Q: What surface of the target does the binder cover?

A: A mostly helical patch, edged by loops, on a four helix bundle protein from the Bacteroidota/Chlorobiota group. The structures and binding effects here are all computed, not measured, and may be mistaken.

Q: The target sequence is: MATFNTFEEITAWQKARVLCSKIQTLTTTTDLAKDYKLKDQINGSSGSIMDNIAEGFGRGGNNEFIQFLTVSLGSASECQSQLYRILDRKYINKIQFDELYFLCNEIRKIIFGLINYIQASSQKGLKFKNRNNNKNNNNSSGSNNNPLTIN

The starting 90-residue minibinder is: MSRQMKMALDGLLEKMKELLSEATSLEEAQEIVELVEDFLEILEEHGEEESEAYKDLKKLKKQAKKAKSIEEVKEKLEEFADRAEEYLNQ

Predicted complex (target, then binder):
């Protein structure tokens, strides 16, 4: 099964999408809607989590994927900082804050695990399965060591 | 458990093994407990806290936190890693 051919299959991306959906709801149903600067900031940080996972995957290299995943970690922390500001301005209650804050924590822990998985694979000479190799037409390697697949 | 979640847990496990092999002080061994806690937290979020494997792993984490020597901490964390690997590969 080619579950590694698309970024949509990455659990951290899926959870980041849920986070973005929940933040979108806040931007239209609470007084955050009228706080244009903070709304723009949290839309930016939360969207960056999703987008950097997808871009890192699309680049097709293990080091590039790790670099973009690391950016997603920082964006999740930035999002958590902005959630405190949203809480302090009374745009959400503590229950809503806790839900979003812990979702950010879960996303960060999953990304950290994935980074270490890719690092371990790179040290063993294994490549993380990437989409770019699936787009290469008819290039055949004369080597039994095919770094483009995990067996 | 989803394939991508298993990969994240495998990544944490690989980092734990790396740090265990390198640890030469109690402080270094105690840093590994933070990864053990993250591993367990991911399992909890995915509904695994009722499994016998989770309960065994949680007990090993508690024993490692109470250990008074680097040798005992490493012994418990090595046992954690072995059982966690078995669980992930079943």
């Amino acid at each position: 099964m080619a579950t590694f051919n698309t970024f949509e299959e990455i659990t951290a991306w899926q959870k980041a999408r849920v986070l973005c959906s929940k933040i979108q709801t806040l931007t239209t149903t609470t007084d955050l809607a009228k706080d244009y600067k903070l709304k723009d900031q949290i839309n930016g940080s939360s969207g960056s989590i999703m987008d950097n996972i997808a871009e890192g995957f699309g680049r097709g290299g293990n080091n590039e994927f790790i670099q973009f995943l690391t950016v997603s970690l920082g964006s999740a922390s930035e999002c958590q900082s902005q959630l405190y500001r949203i809480l302090d301005r009374k745009y959400i209650n503590k229950i809503q804050f806790d839900e979003l804050y812990f979702l950010c924590n879960e996303i960060r822990k999953i990304i950290f695990g994935l980074i270490n998985y890719i690092q371990a694979s790179s040290q063993k000479g294994l490549k993380f399965k990437n989409r770019n190799n699936n787009k290469n037409n008819n290039n055949s390697s004369g080597s039994n060591n095919n770094p483009l697949t995990i067996n | 458990m989803s394939r991508q979640m298993k990969m994240a847990l495998d990544g944490l496990l690989e980092k734990m093994k790396e740090l265990l092999s390198e640890a030469t002080s109690l402080e270094e061994a105690q840093e590994i407990v933070e990864l053990v806690e993250d591993f367990l937290e991911i399992l909890e979020e995915h509904g695994e806290e009722e499994s016998e494997a989770y309960k065994d792993l949680k007990k090993l984490k508690k024993q490692a936190k109470k250990a008074k020597s680097i040798e005992e901490v490493k012994e418990k964390l090595e046992e954690f890693a072995d059982r966690a690997e078995e669980y992930l590969n079943q």

What is each trial compared with?

A: The parent sequence, meaning the best binder so far, in which the swaps are made. At first that is the starting design, which has no reliably predicted position on the target.

Q: If the binder carried alanine 8 to glycine, would binding get stronger?

A: No, it is predicted to weaken. Neither version docks reliably, so contacts cannot explain it. Position 8 lies in the binder's first helix, which flexible glycine may destabilize.

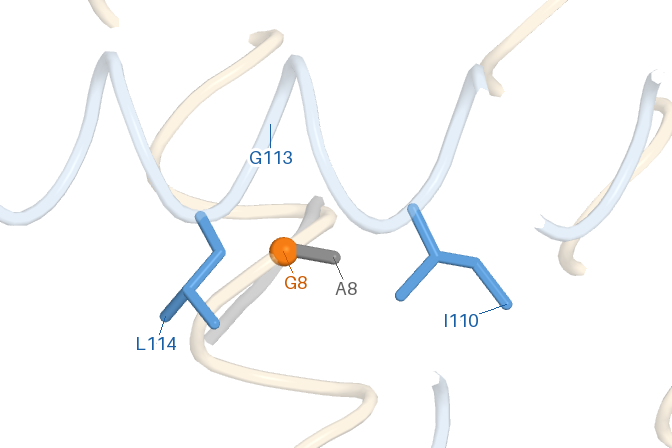
Alanine 8 to glycine, with the old side chain in gray, the new residue in orange, and target Ile110, Gly113 and Leu114 in blue. These views use one predicted model apiece and draw its polar contacts as dashes; the text counts only contacts that most of the models share.

Q: Would glutamine 4 to leucine be a step backward?

A: Yes, predicted binding worsens. A polar amide in the first helix becomes a hydrophobic group, but neither version has a dependable placement from which to read a cause.

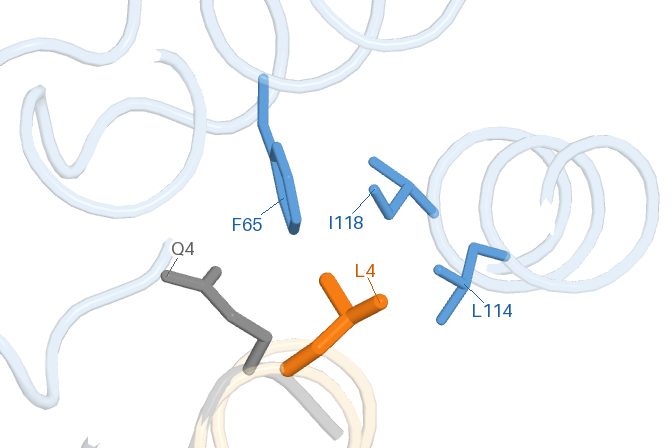
Glutamine 4 to leucine, with the old binder laid onto the new pose, beside target Phe65, Leu114 and Ile118.

Q: Would serine 2 to glutamine help or hurt?

A: Neither, really, in the prediction. The new glutamine sits in a loop at the binder's start and only grazes target Thr11. The parent sequence stays as it is.

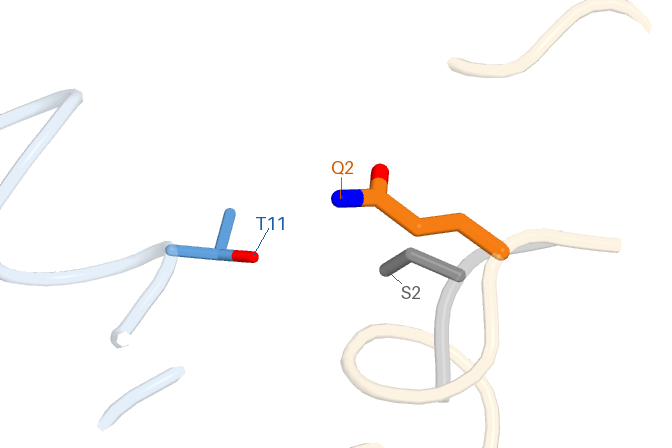
Serine 2 to glutamine, with target Thr11.

Q: What's the binding verdict on leucine 12 to arginine?

A: Unfavorable: weaker predicted binding. There are no trustworthy contacts before or after, though a charged side chain may be a poor substitute for a hydrophobic one at this spot in the first helix.

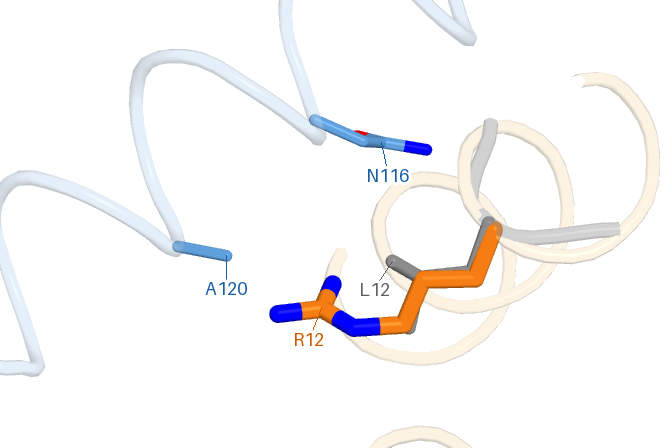
Leucine 12 to arginine, with the old binder laid onto the new pose, beside target Asn116 and Ala120.

Q: Does leucine 12 to phenylalanine reduce affinity?

A: No, predicted affinity increases. The binder now takes a defined position, with its Phe12 against target Lys109, Phe112 and Gly113. Glycine leaves room on a helix surface, and the broad ring plausibly fills it better than leucine while meeting the neighbouring aromatic ring and the lysine's hydrocarbon stem. This becomes the parent sequence.

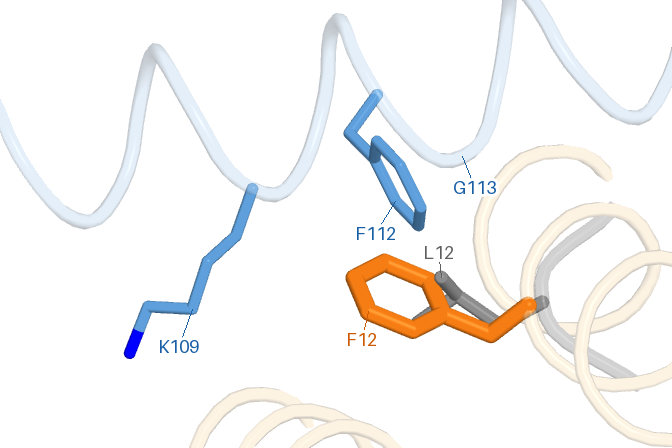
Leucine 12 to phenylalanine, with target Lys109, Phe112 and Gly113.

Q: What does glutamine 4 to tyrosine do to complex formation?

A: It is predicted to be strongly disfavoured. Binder Gln4 rests on target Phe4 and hydrogen-bonds to Thr11 and the backbone of Glu9 and Thr11. With tyrosine, reliable docking disappears, suggesting that this parent sequence depends on those amide bonds.

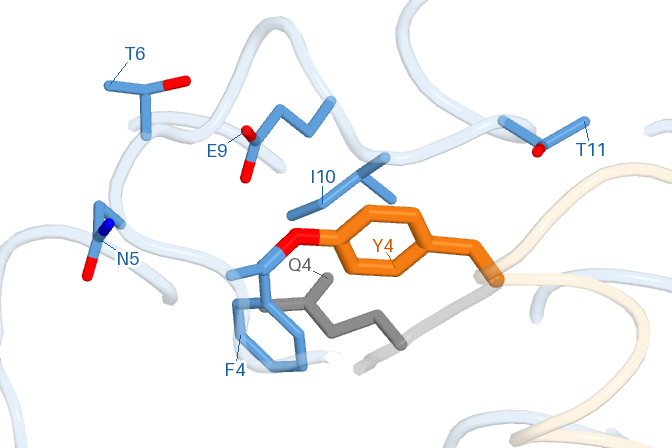
Glutamine 4 to tyrosine, with target Phe4, Glu9, Ile10 and Thr11.

Q: If the binder carried glutamine 4 to histidine, alanine 8 to leucine and phenylalanine 12 to glutamine, would binding strengthen?

A: No, it is predicted to weaken greatly, leaving no clear placement. The swaps alter the binder's hydrogen-bonding Gln4, remove its Phe12 ring, and add bulk where its Ala8 meets target Ile110 and Gly113. No single swap can be blamed.

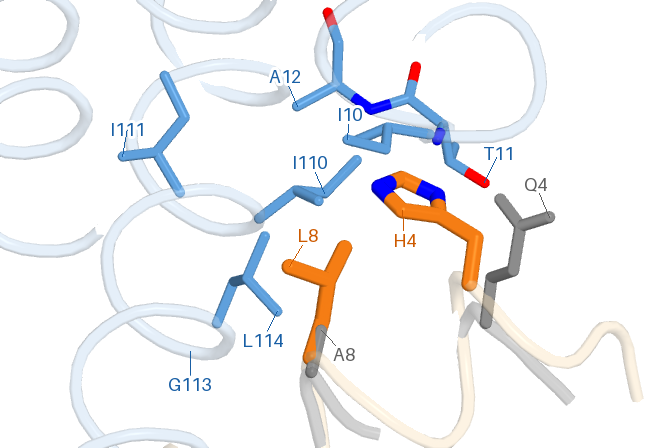
Glutamine 4 to histidine and alanine 8 to leucine, overlaid on the earlier pose, with target Ile10, Thr11, Ile110 and Gly113.

Q: Would glutamate 45 to asparagine be a step backward?

A: Yes, predicted binding worsens sharply. Glu45, in the binder's second helix, lies against target Glu106. Removing one of two neighbouring negative charges sounds helpful, yet the variant has no settled position. The contacts do not explain this.

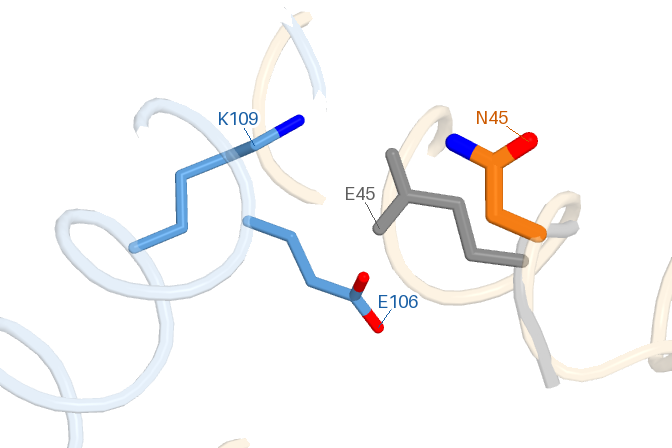
Glutamate 45 to asparagine, overlaid on the earlier pose, with target Glu106 and Lys109.

Q: Would glutamine 4 to leucine, aspartate 10 to glutamine and lysine 15 to tyrosine help or hurt?

A: Hurt, badly, by the prediction, and docking becomes uncertain. In the parent sequence's first helix, Asp10 touches target Tyr117, while Lys15 lies on target Phe112 and Asn116. Leucine cannot make the side-chain hydrogen bonds of binder Gln4, but its share of the loss is unknown.

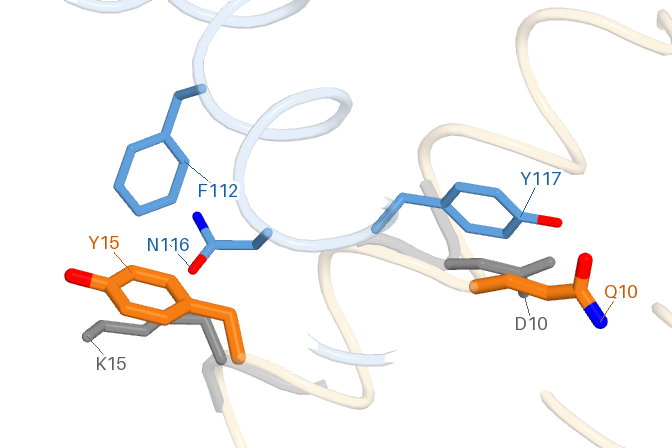
Lysine 15 to tyrosine and aspartate 10 to glutamine, overlaid on the earlier pose, with target Phe112, Asn116 and Tyr117.

Q: What's the verdict on methionine 7 to serine?

A: Unfavorable: much weaker predicted binding, without a dependable placement. Binder Met7 reaches from the first helix to target Thr3, Phe4 and Tyr117. Serine is probably too short and polar to cover those aromatic surfaces.

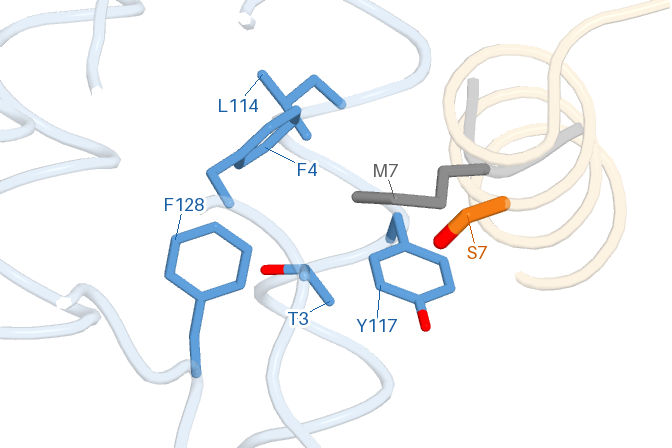
Methionine 7 to serine, overlaid on the earlier pose, with target Thr3, Phe4 and Tyr117.

Q: Does alanine 8 to serine reduce affinity?

A: Yes, predicted affinity falls steeply, and the binder loses its defined position. Its Ala8 methyl group sits against target Ile110 and Gly113, where a hydroxyl may be costly to bury. Serine, like glycine, also favors helices less than alanine does.

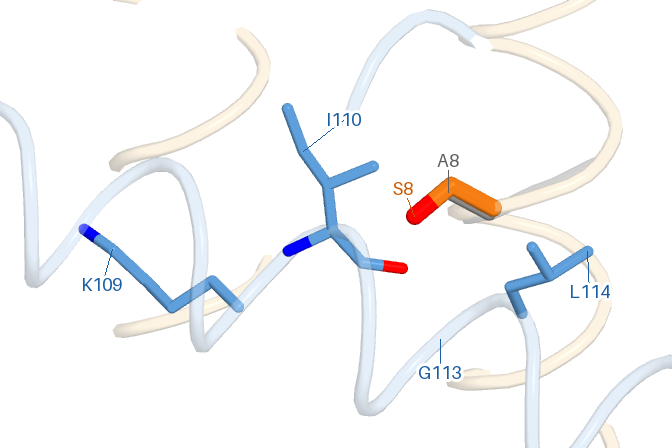
Alanine 8 to serine, overlaid on the earlier pose, with target Ile110, Gly113 and Leu114.

Q: How do arginine 3 to leucine, aspartate 38 to glutamate and glutamate 41 to tyrosine affect complex formation?

A: It is predicted to be heavily disfavoured, with no reliable docking. Binder Arg3 only brushes the target's first three residues. On the binder's second helix, Asp38 touches target Lys109 and Glu41 forms a salt bridge with it. Losing that charge pair could matter, though this trial does not isolate it.

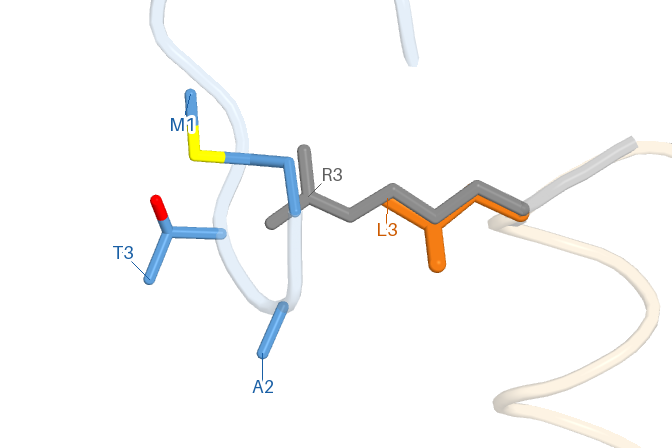
Arginine 3 to leucine, with target Met1, Ala2 and Thr3.

Q: With aspartate 10 to alanine, phenylalanine 12 to valine and glutamate 41 to arginine, would binding get stronger?

A: No, it is expected to be far weaker, and the placement becomes unclear. The binder's side chain beside target Tyr117 shrinks, its ring at position 12 goes, and a positive charge replaces the salt-bridge partner of target Lys109. Any of these could contribute.

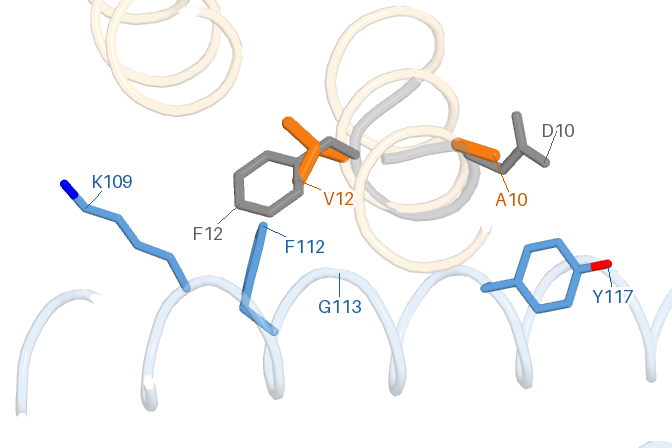
Phenylalanine 12 to valine and aspartate 10 to alanine, with target Lys109, Phe112, Gly113 and Tyr117.

Q: Would arginine 3 to phenylalanine be a step backward?

A: Yes, a large one for predicted binding, and the variant no longer docks convincingly. Arg3, early in the binder's first helix, only skims target Met1, Ala2 and Thr3, so its contacts do not account for such a loss.

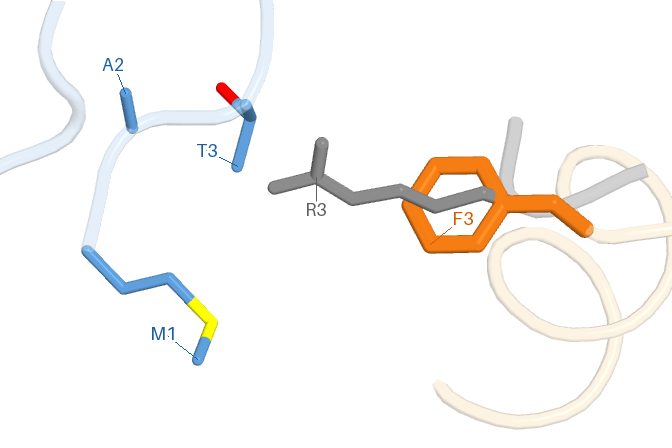
Arginine 3 to phenylalanine, overlaid on the earlier pose, with target Met1, Ala2 and Thr3.

Q: Would isoleucine 42 to asparagine help or hurt?

A: It is predicted to hurt greatly, leaving no settled position. Ile42, in the binder's second helix, leans on target Lys109. A polar amide probably suits the lysine's hydrocarbon stem less well, and may also weaken the binder's helix.

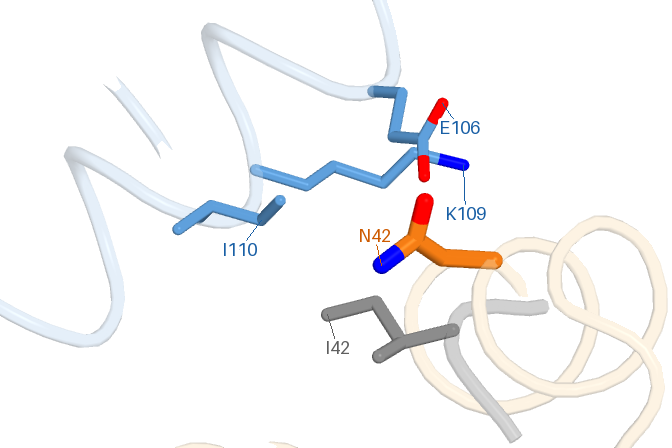
Isoleucine 42 to asparagine, overlaid on the earlier pose, with target Glu106, Lys109 and Ile110.

Q: What's the verdict on methionine 5 to glutamate?

A: Favorable: stronger predicted binding. Met5, in the binder's first helix, touches target Thr11 and Ile110, whereas glutamate makes no lasting contact. Meanwhile binder Gln4 gains packing against target Ile10 and Thr11, and binder Ala8 loses it against target Ile110 and Gly113. This mixed exchange offers no clear explanation. The parent sequence now carries Glu5 and Phe12.

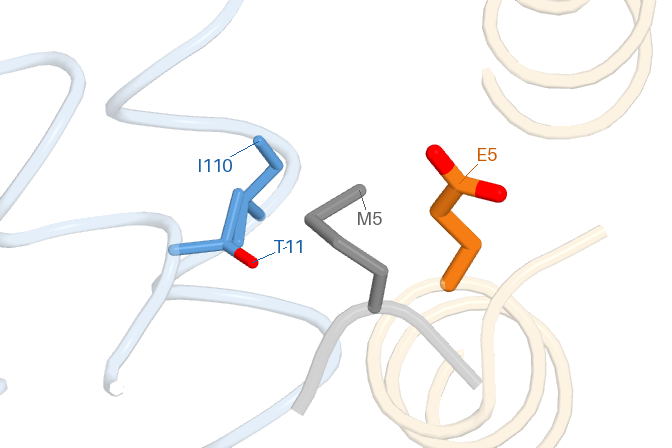
Methionine 5 to glutamate, with target Thr11 and Ile110.

Q: In this parent sequence, does glutamate 45 to asparagine reduce affinity?

A: Yes, predicted affinity decreases. Here binder Glu45, though near target Glu106, forms a salt bridge with target Lys109; asparagine merely grazes Glu106. Binder Asp38 picks up a salt bridge to that lysine and binder Ala8 regains its packing. However, binder Arg3 and Gln4 lose hydrogen bonds to the target backbone at Thr3 and Thr11, and Gln4 leaves target Ile10. The losses may outweigh the gains, and the swap is not kept.

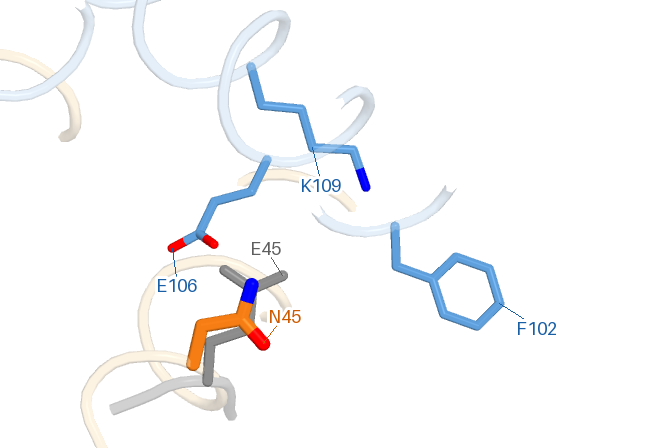
Glutamate 45 to asparagine, with target Phe102, Glu106 and Lys109.

Q: How do glutamine 4 to tyrosine, aspartate 10 to glutamine and glutamate 45 to asparagine affect complex formation?

A: It is predicted to be favoured, and all three are kept. The binder shifts on the target. Its Tyr4 lies against target Glu9 and Ile10, replacing glutamine's hydrogen bonds with packing. Its Gln10 keeps the contact with target Tyr117, and its Asn45 touches and hydrogen-bonds to target Glu106, where like charges met before.

Binder Arg3 trades its hydrogen bond to target Thr3 for one to Asn5, binder Ala8 returns to target Ile110 and Gly113, and binder Met7 leaves target Thr3 and Phe4. Two of these swaps score poorly alone, so the shift may let them work together, but none earns separate credit.

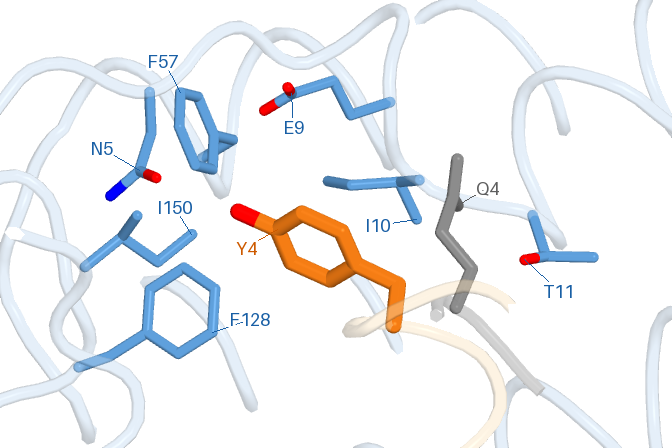
Glutamine 4 to tyrosine, with target Asn5, Glu9, Ile10 and Thr11.

Q: Which design ranks best overall?

A: This one: MSRYEKMALQGFLEKMKELLSEATSLEEAQEIVELVEDFLEILENHGEEESEAYKDLKKLKKQAKKAKSIEEVKEKLEEFADRAEEYLNQ

It differs from the start by Tyr4, Glu5, Gln10, Phe12 and Asn45. Its predicted binding is far better, and its interface is modelled with confidence.

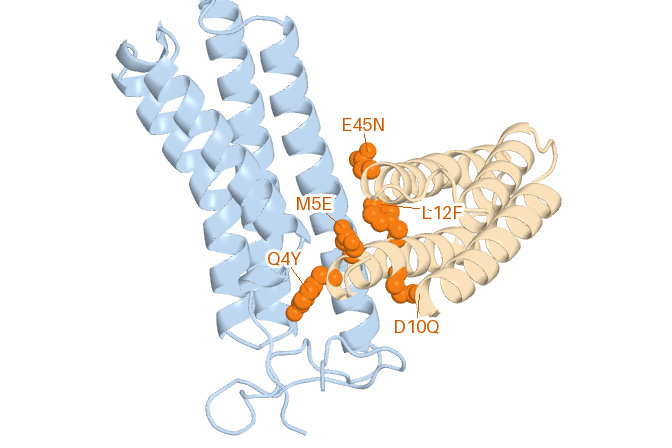
The whole final complex, with the target pale blue, the binder pale orange, and side chains that differ from the start as orange spheres.

Q: What does this target want from a binder?

A: The predictions favor a first helix with a hydrophobic face: aromatic Phe12 against target Lys109, Phe112 and Gly113, small Ala8 against target Ile110, Gly113 and Leu114, and long Met7 against target Tyr117 and Leu148. On the second helix, they favor keeping hydrophobic Ile42, and the best design pairs acidic Asp38 and Glu41 with target Lys109. They also prefer glutamate to methionine at binder position 5, and retain binder Arg3, which ends up salt-bridged to target Glu9.

Binder positions 4 and 45 depend on context. Glutamine and glutamate win against single swaps, while tyrosine and asparagine are favored only together, alongside Gln10 and Glu5.

The predictions argue against glycine or serine at binder position 8, serine at 7, arginine at 12, phenylalanine at 3 and asparagine at 42. Above all, they favor keeping the central contacts nonpolar, with polar partners around them.